# Mutating a minibinder against bacterial methylenetetrahydrofolate reductase

Target sequence: MNFKESLDSGRFVVIAEIQPPKGNDLSEVFQSAELLRGRVTAINVPDLQNAIMRLGSLSLCALLKAKGMEVIFNLSCSNRNRLALQSELLNASALGLKNILLLQGDHPSIGDHFEAQPVFDLDVMGLLGAAKRLQEGYDLMGNDLKGKPQFFTGTQINAAAKGHVLDLEVMDMEKKIRLGVDFFFTNPIYEVSLFENFIKKVAHFKVPIIVGITLLKSVGMARYINKHVEGASIPEALIDRLMKASDKRQASVEIAGDLIKELRPLCQGVQIIPIGWEDLIPSVLDYAGL

Starting binder sequence: GIEVDASSYAGQQQANVDAEYDGKKYEVFFAVRRKEDGSAEVFIDVTDEDGKRYPVDAEDYSEVTNNIKDKEFIKEVVKEILEKIN

Predicted structure:
């Protein structure tokens, strides 16, 4: 059952994030993908996430799809003008990549090529609009295409939004749905009660929501996230749990699994973001009963 | 003595390091945060096995900014930090 079919049938979906390598040696990525075969619904492949130079999402998605994996192709606004963005969407369609995640993207200055000029010719709303136009058989100038690409389109939302920011997020979600968004991915969630507040405001849209779950590797990582990642709120109880654990890998598995158990009745799936611990994803799923 | 295990880190801008100084265990975490104004800063967290957190002046370790992917460099920085703490 593919990604769209799983969501349409009401099955809880499990997504794993696999970062492309910084290079062209795919051996470790393929080993990770094989470990996940039959355990996840799809593999999400980021597009230069955190503005780090890596092999592209398009190429890795095509290679994983050739190996029989369900994949989600990512495309961000940071590094491509509207000409390149439309071309890349056509490339994805030609390669049979139907699941797309369209993103604002990170500013190049935060990455490992910090002098690179940002592009942002389109913002994420513009990119969503471009994808919709292509599916209608036209480019952004209104010129005809040969054929009509078909996509299952997602984008990211801020599930940590509160107060006035939450009101703006709800308005943005409505616009994204009108622009053809079929599913939403959230930022990583560490406190279920915050997500419950978010869901009360947006459940009426009846669009699948897939919640991010980061594997926490250390106390220092958790503190860094709380200090520097906007919208992150890792409870002190989770930090204490990591601090007191004799086996950090096992504690990380149990923390993620417990979050998944609590989130399962509130959303349509999770994306596990392993940050180098891809080998633990099956253990997280086992612990969570998935 | 000092024993350092920098076996993994997240992404290209972080390092998680397990270390031991005279039988006492430490977790040392590094992150490099680059900002849109062109500046970069280093985040360092040092926590021992008892949960005690040790302040570290990250400005003393600005070279981590360009060397965080270098496992041997990071091992040497951890040794310096733990020697200074102890």
């Amino acid at each position: 059952m593919n990604f769209k079919e799983s969501l349409d049938s009401g099955r809880f979906v499990v997504i794993a994030e696999i970062q492309p390598p910084k290079g062209n040696d795919l051996s470790e990525v393929f080993q990770s993908a094989e470990l996940l075969r039959g355990r996840v619904t799809a593999i999400n492949v980021p597009d230069l996430q955190n503005a780090i130079m890596r092999l592209g999402s398009l190429s890795l998605c095509a290679l994983l799809k050739a190996k029989g994996m369900e994949v989600i192709f990512n495309l961000s606004c940071s590094n491509r003008n509207r000409l390149a963005l439309q071309s890349e969407l056509l490339n994805a369609s030609a390669l049979g990549l139907k699941n797309i995640l369209l993103l604002q993207g990170d500013h190049p200055s935060i990455g490992d090529h910090f002098e690179a000029q940002p592009v942002f010719d389109l913002d994420v709303m513009g990119l969503l609009g471009a994808a919709k136009r292509l599916q209608e058989g036209y480019d952004l100038m209104g010129n005809d295409l040969k054929g009509k690409p078909q996509f299952f389109t997602g984008t990211q939302i801020n599930a940590a939004a509160k107060g006035h920011v939450l009101d703006l997020e709800v308005m943005d979600m409505e616009k994204k749905i009108r622009l053809g968004v079929d599913f939403f991915f959230t930022n990583p969630i560490y406190e279920v009660s915050l997500f419950e507040n978010f869901i009360k405001k947006v459940a009426h849209f009846k669009v699948p929501i897939i919640v991010g779950i980061t594997l926490l590797k250390s106390v220092g990582m958790a503190r860094y996230i709380n200090k520097h990642v906007e919208g992150a709120s890792i409870p002190e109880a989770l930090i204490d749990r990591l601090m007191k654990a004799s086996d950090k890998r096992q504690a990380s598995v149990e923390i993620a699994g417990d979050l998944i158990k609590e989130l399962r009745p509130l959303c349509q799936g999770v994306q596990i973001i392993p940050i180098g611990w891809e080998d633990l994803i099956p253990s997280v799923l086992d612990y969570a009963g998935l | 003595g000092i024993e350092v295990d920098a076996s993994s880190y997240a992404g290209q801008q972080q390092a998680n390091v397990d270390a031991e100084y005279d039988g006492k265990k430490y977790e040392v975490f590094f992150a490099v945060r680059r900002k849109e104004d062109g500046s970069a800063e280093v985040f360092i967290d040092v926590t021992d096995e008892d949960g005690k957190r040790y302040p570290v002046d990250a400005e003393d370790y600005s070279e981590v900014t360009n060397n965080i992917k270098d496992k041997e460099f990071i091992k040497e920085v951890v040794k310096e930090i733990l020697e200074k703490i102890n």

The site on methylenetetrahydrofolate reductase centres on a helix bearing G220, M221, R223, Y224, K227 and H228. It extends to S218, K248 and a hydrophobic patch of I52, I110 and F114. The 86-residue binder meets this surface mainly with its β-strands.

All structures and outcomes here are computed rather than measured. Each design is built from and compared with the working design, the best so far, which is initially the starting binder.

## N16S/K69L

Is the effect of N16S/K69L on affinity enhancing, neutral or detrimental?

Prediction: Strongly detrimental. Binder N16, on strand 2, hydrogen-bonds to target S218, while binder loop residue K69 only grazes target K22. The mutant cannot be placed reliably. Serine may be too short to keep the bond, though neither mutation is tested alone.

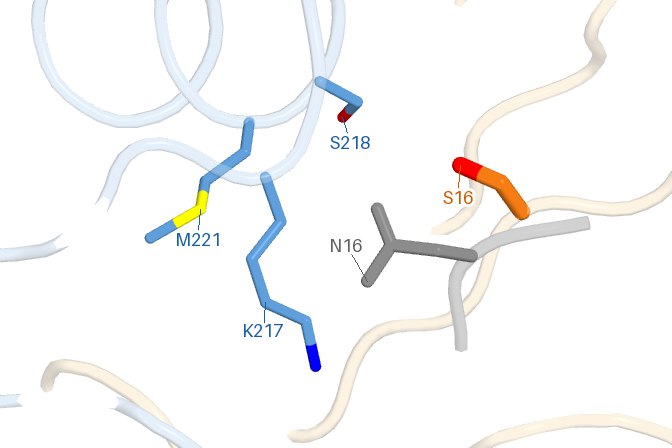
N16S, with the old side chain gray, the new one orange, and target K217, S218 and M221 blue. Dashes in these pictures mark polar contacts in a single prediction; the description keeps to bonds found in a majority of the models.

## G11Y/R34F

Would the G11Y/R34F variant bind more weakly than the working design, or more strongly?

Prediction: More weakly, most likely. Binder loop position 11 trades a faint contact with target R54 for packing against V229. On strand 3, binder F34 keeps arginine's contact with target I110 but exchanges F114 for G111. The binder shifts, perhaps to fit the tyrosine, and its Q12 and Q13 leave target I52.

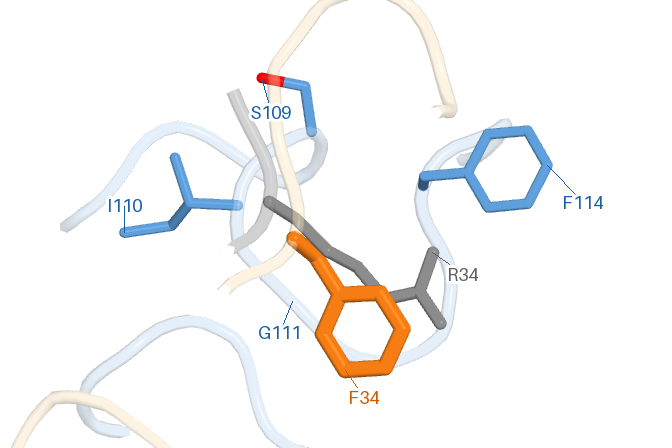
R34F beside target S109, I110, G111 and F114.

## F29V/R34E

Gain, loss or no change from F29V/R34E?

Prediction: A large loss. On strand 3, binder F29 covers target G220, M221 and Y224, and binder R34 lies against target I110 and F114. No dependable binding mode emerges for the mutant. Both replacements are shorter and probably cover less of these surfaces.

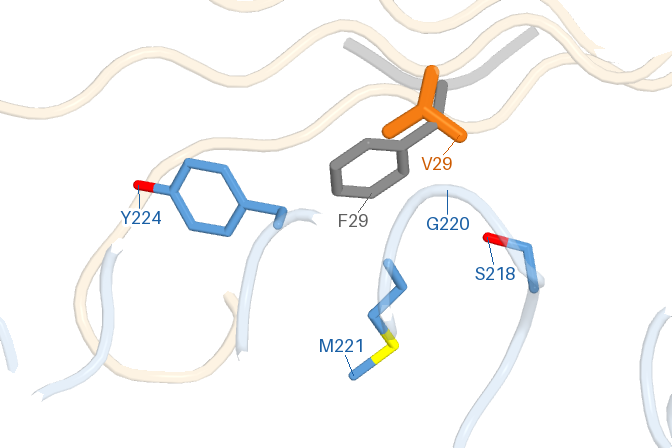
F29V laid onto the earlier pose, near target G220, M221 and Y224.

## G11E/R34I

Is G11E/R34I bad news for binding?

Prediction: Yes, very bad news. Binder G11 originally skims target R54, and binder R34 rests on target I110 and F114. An acid near arginine and isoleucine near a hydrophobic patch look sensible, yet the mutant's placement is uncertain. Glycine's flexibility or arginine's reach may matter more.

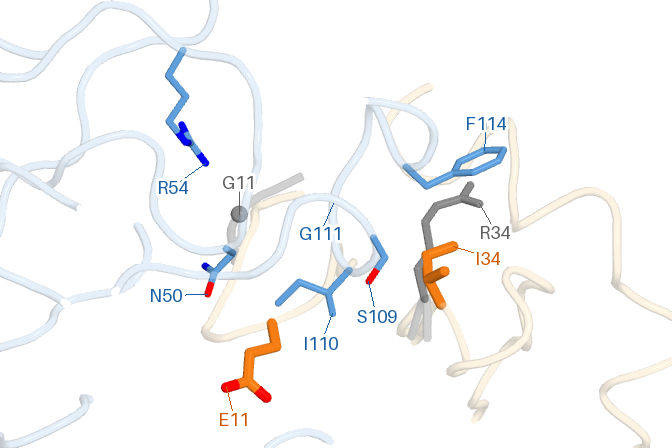
G11E/R34I with target N50, R54, I110 and F114.

## E27L/G51D

Does the binder bind better with E27L/G51D?

Prediction: No, far worse. On strand 3, binder L27 still lies against target K248 but loses glutamate's salt bridge. Binder loop residue D51 presses on target M243, which glycine hardly reaches. Losing a charge pair and setting an acid against methionine could both be costly.

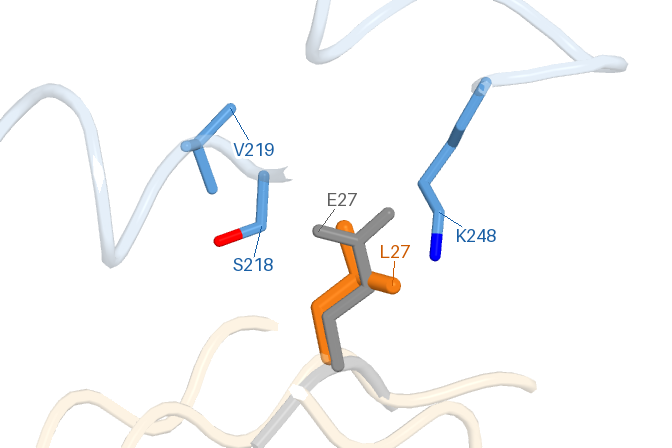
E27L beside target S218, V219 and K248.

## F29V/D45E

How would you classify F29V/D45E: enhancing, neutral or detrimental?

Prediction: Strongly detrimental. Binder F29 and strand 4's D45 both sit against target G220, and the aspartate forms a salt bridge with target R223. The mutant yields no trustworthy complex. Since charge is preserved, a poorer fit against the helix is the likelier cause.

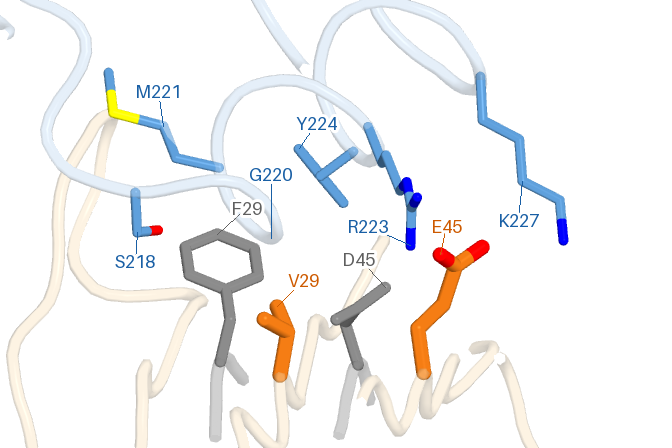
F29V/D45E with target G220, M221, R223 and Y224.

## E27D/T47V

Would E27D/T47V make binding weaker or stronger?

Prediction: Weaker, most likely. Binder D27 keeps the salt bridge to target K248. On strand 4, binder V47 loses threonine's hydrogen bond to target R223 and only brushes V219 and M243. Binder F43 also slips off target R223 and K227. The missing hydroxyl is a plausible cause.

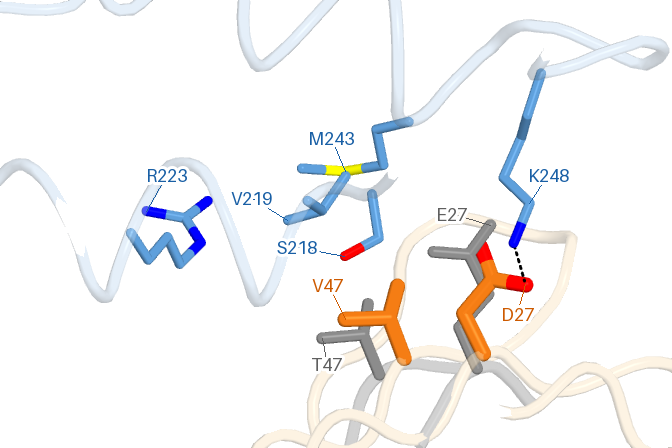
E27D/T47V with target V219, R223, M243 and K248.

## F43R/G51M

Does F43R/G51M bring a gain, a loss or no change?

Prediction: A loss. Binder F43, on strand 4, nestles against target R223, Y224 and K227. Arginine instead hydrogen-bonds to target H228 and brings a positive charge near K227. Binder M51 meets target M243 and the pose shifts, but lost aromatic packing and repulsion probably outweigh the new contacts.

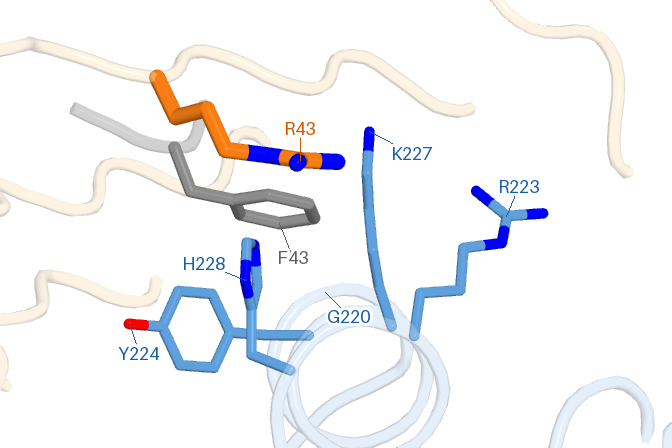
F43R among target R223, Y224, K227 and H228.

## F29M/F43L

May I ask whether F29M/F43L is bad news for binding?

Prediction: Yes, very bad news. The binder's F29 and F43 share target Y224 and cover the helix around it. Without them, no convincing pose appears. Both replacements are hydrophobic, suggesting that ring shape or size matters at one or both positions.

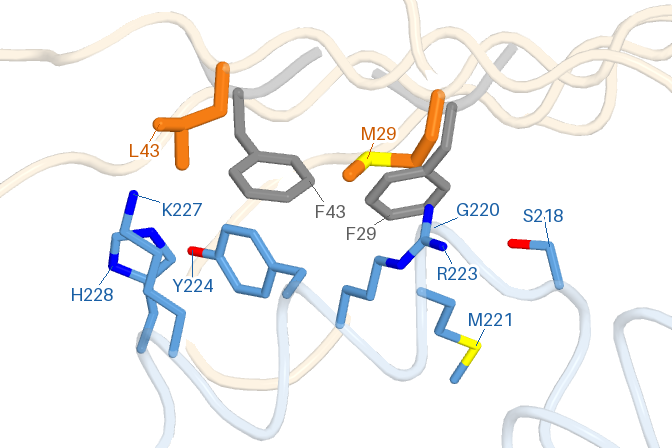
F29M/F43L with target G220, M221, R223, Y224 and K227.

## Q13L/T47E

Is binding better with Q13L/T47E?

Prediction: No, far worse. Binder Q13, on strand 2, touches target I52 and hydrogen-bonds to the I110 backbone, a bond leucine's side chain cannot make. Binder T47 bonds to target R223, which glutamate might also suit. The mutant has no reliable structure to explain the loss.

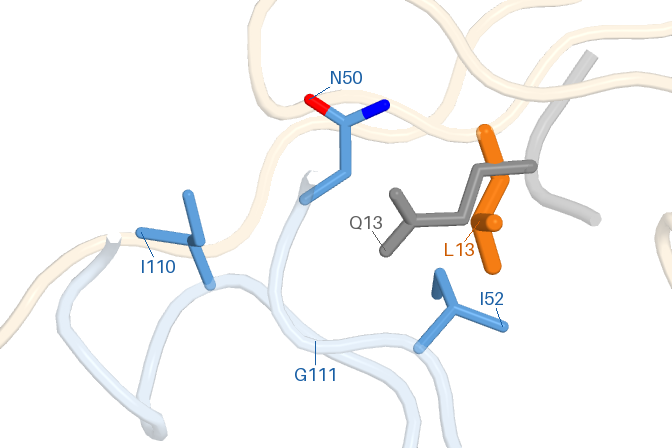
Q13L beside target N50, I52, I110 and G111.

## F29H/R34F

Is F29H/R34F enhancing, neutral or detrimental to affinity?

Prediction: Strongly detrimental. Binder H29 keeps target G220 and M221 but loses Y224, while binder F34 gives up target F114 and merely skims S109 to G111. The pose shifts. Histidine may be too small or polar to stand in for phenylalanine.

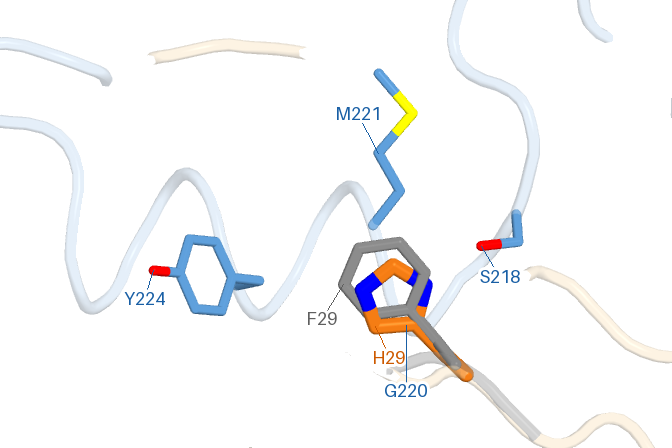
F29H beside target G220, M221 and Y224.

## A31R/F43L

Would the A31R/F43L variant bind more weakly or more strongly?

Prediction: More weakly, most likely. On strand 3, binder R31 keeps alanine's contact with target Y224 and adds a hydrogen bond. Binder L43 meets target Y224 and H228 but leaves R223 and K227. The binder shifts, possibly because of the added bulk or the missing ring.

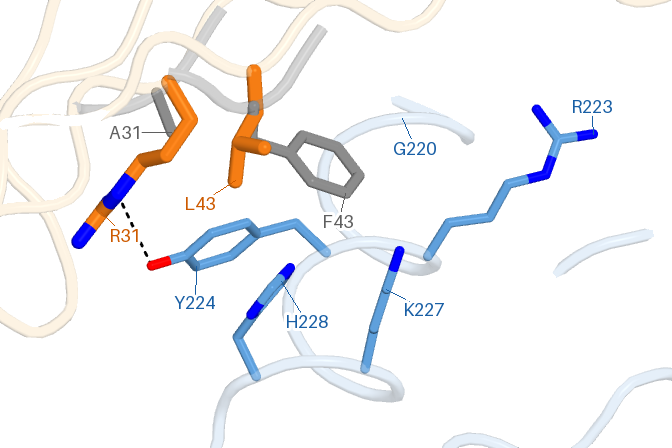
A31R/F43L with target R223, Y224, K227 and H228.

## E36P/R53H

Gain, loss or no change from E36P/R53H?

Prediction: Loss. Both mutations lie in binder loops. P36 gives up packing against target H107 and only grazes S109. H53 eases the like-charge contact with target R223 but loses the packing too. Binder N16's bond to target S218 also disappears, so the lost contacts may outweigh any relief.

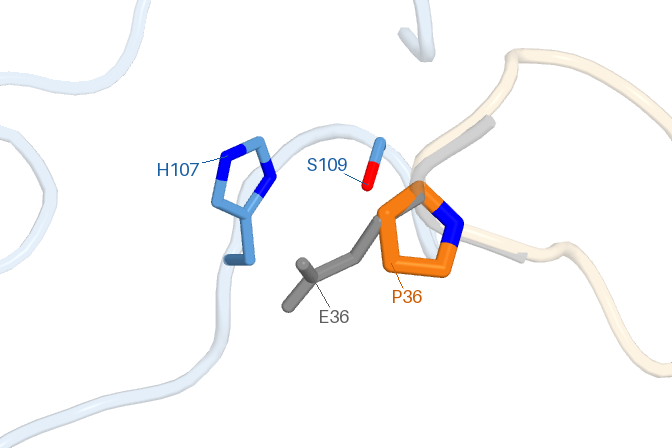
E36P beside target H107 and S109.

## Q12S/E27D

Is Q12S/E27D bad news for binding?

Prediction: No, it's good news, and this becomes the working design. On strand 2, binder position 12 leaves target I52 to pack against and hydrogen-bond with Y224. Binder D27 retains the bridge to target K248. In the shifted pose, binder D5 pairs with target K217 and binder Y9 reaches target Y190 and T214, while binder Q13 loses its bond to the target backbone.

Similar D5 and Y9 contacts arise with F43R/G51M, so the benefit may lie in gaining them with both phenylalanines intact. Neither mutation can be credited alone.

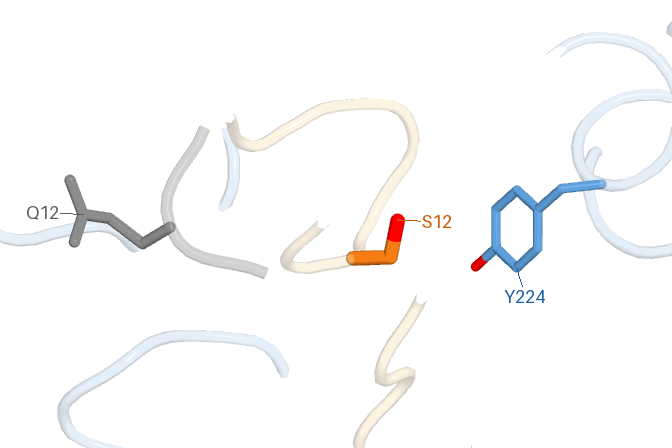
Q12S beside target Y224, with the old binder laid onto the new pose.

## S8A/Q13E

Does the new working design bind better with S8A/Q13E?

Prediction: Yes, better, and both mutations are kept. On strand 1, binder A8 settles against target I52, which serine only brushes, and binder E13 preserves glutamine's contact there. The backbone of binder A10 gains a hydrogen bond to target Y224, and binder K69 forms a salt bridge with target D112, though it also nears positively charged K22. Alanine plausibly suits the nonpolar isoleucine, but either mutation could contribute.

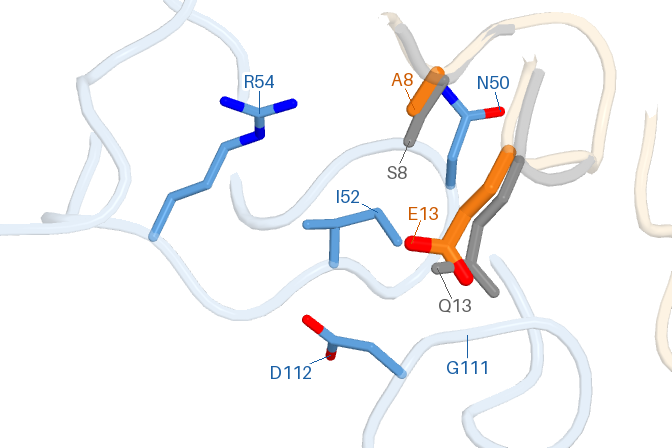
S8A/Q13E with target N50, I52, R54 and D112.

## What does this target want from a binder?

The best design carries S8A/Q12S/Q13E/E27D and is predicted to bind far better than the start, with a confidently modelled interface.

Final sequence: GIEVDASAYAGSEQANVDAEYDGKKYDVFFAVRRKEDGSAEVFIDVTDEDGKRYPVDAEDYSEVTNNIKDKEFIKEVVKEILEKIN

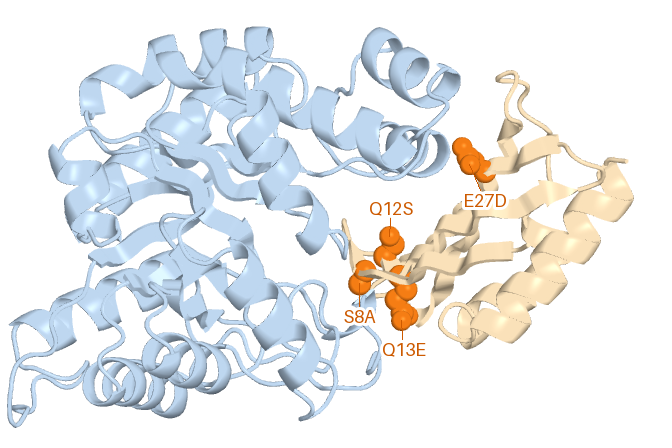
The final complex, with the target pale blue, the binder pale orange and the mutated side chains as orange spheres.

The predictions favor aromatic rings at binder positions 29 and 43, covering the target helix around Y224, with small residues at 31 and 12. They favor acids at binder 5, 27 and 45, facing target K217, K248 and R223 respectively, and hydrogen bonds from binder N16 and T47 to target S218 and R223. At the edges, they favor binder A8 and E13 against target I52, binder Y9 reaching target Y190 and T214, and the long binder R34 across target I110 and F114.

They disfavor replacing either phenylalanine, removing the acid at binder 27, enlarging binder G11, or substituting binder R34 or T47. Because the mutations come in pairs, each preference is an inference, but new contacts appear to help most when the packing on the central helix survives.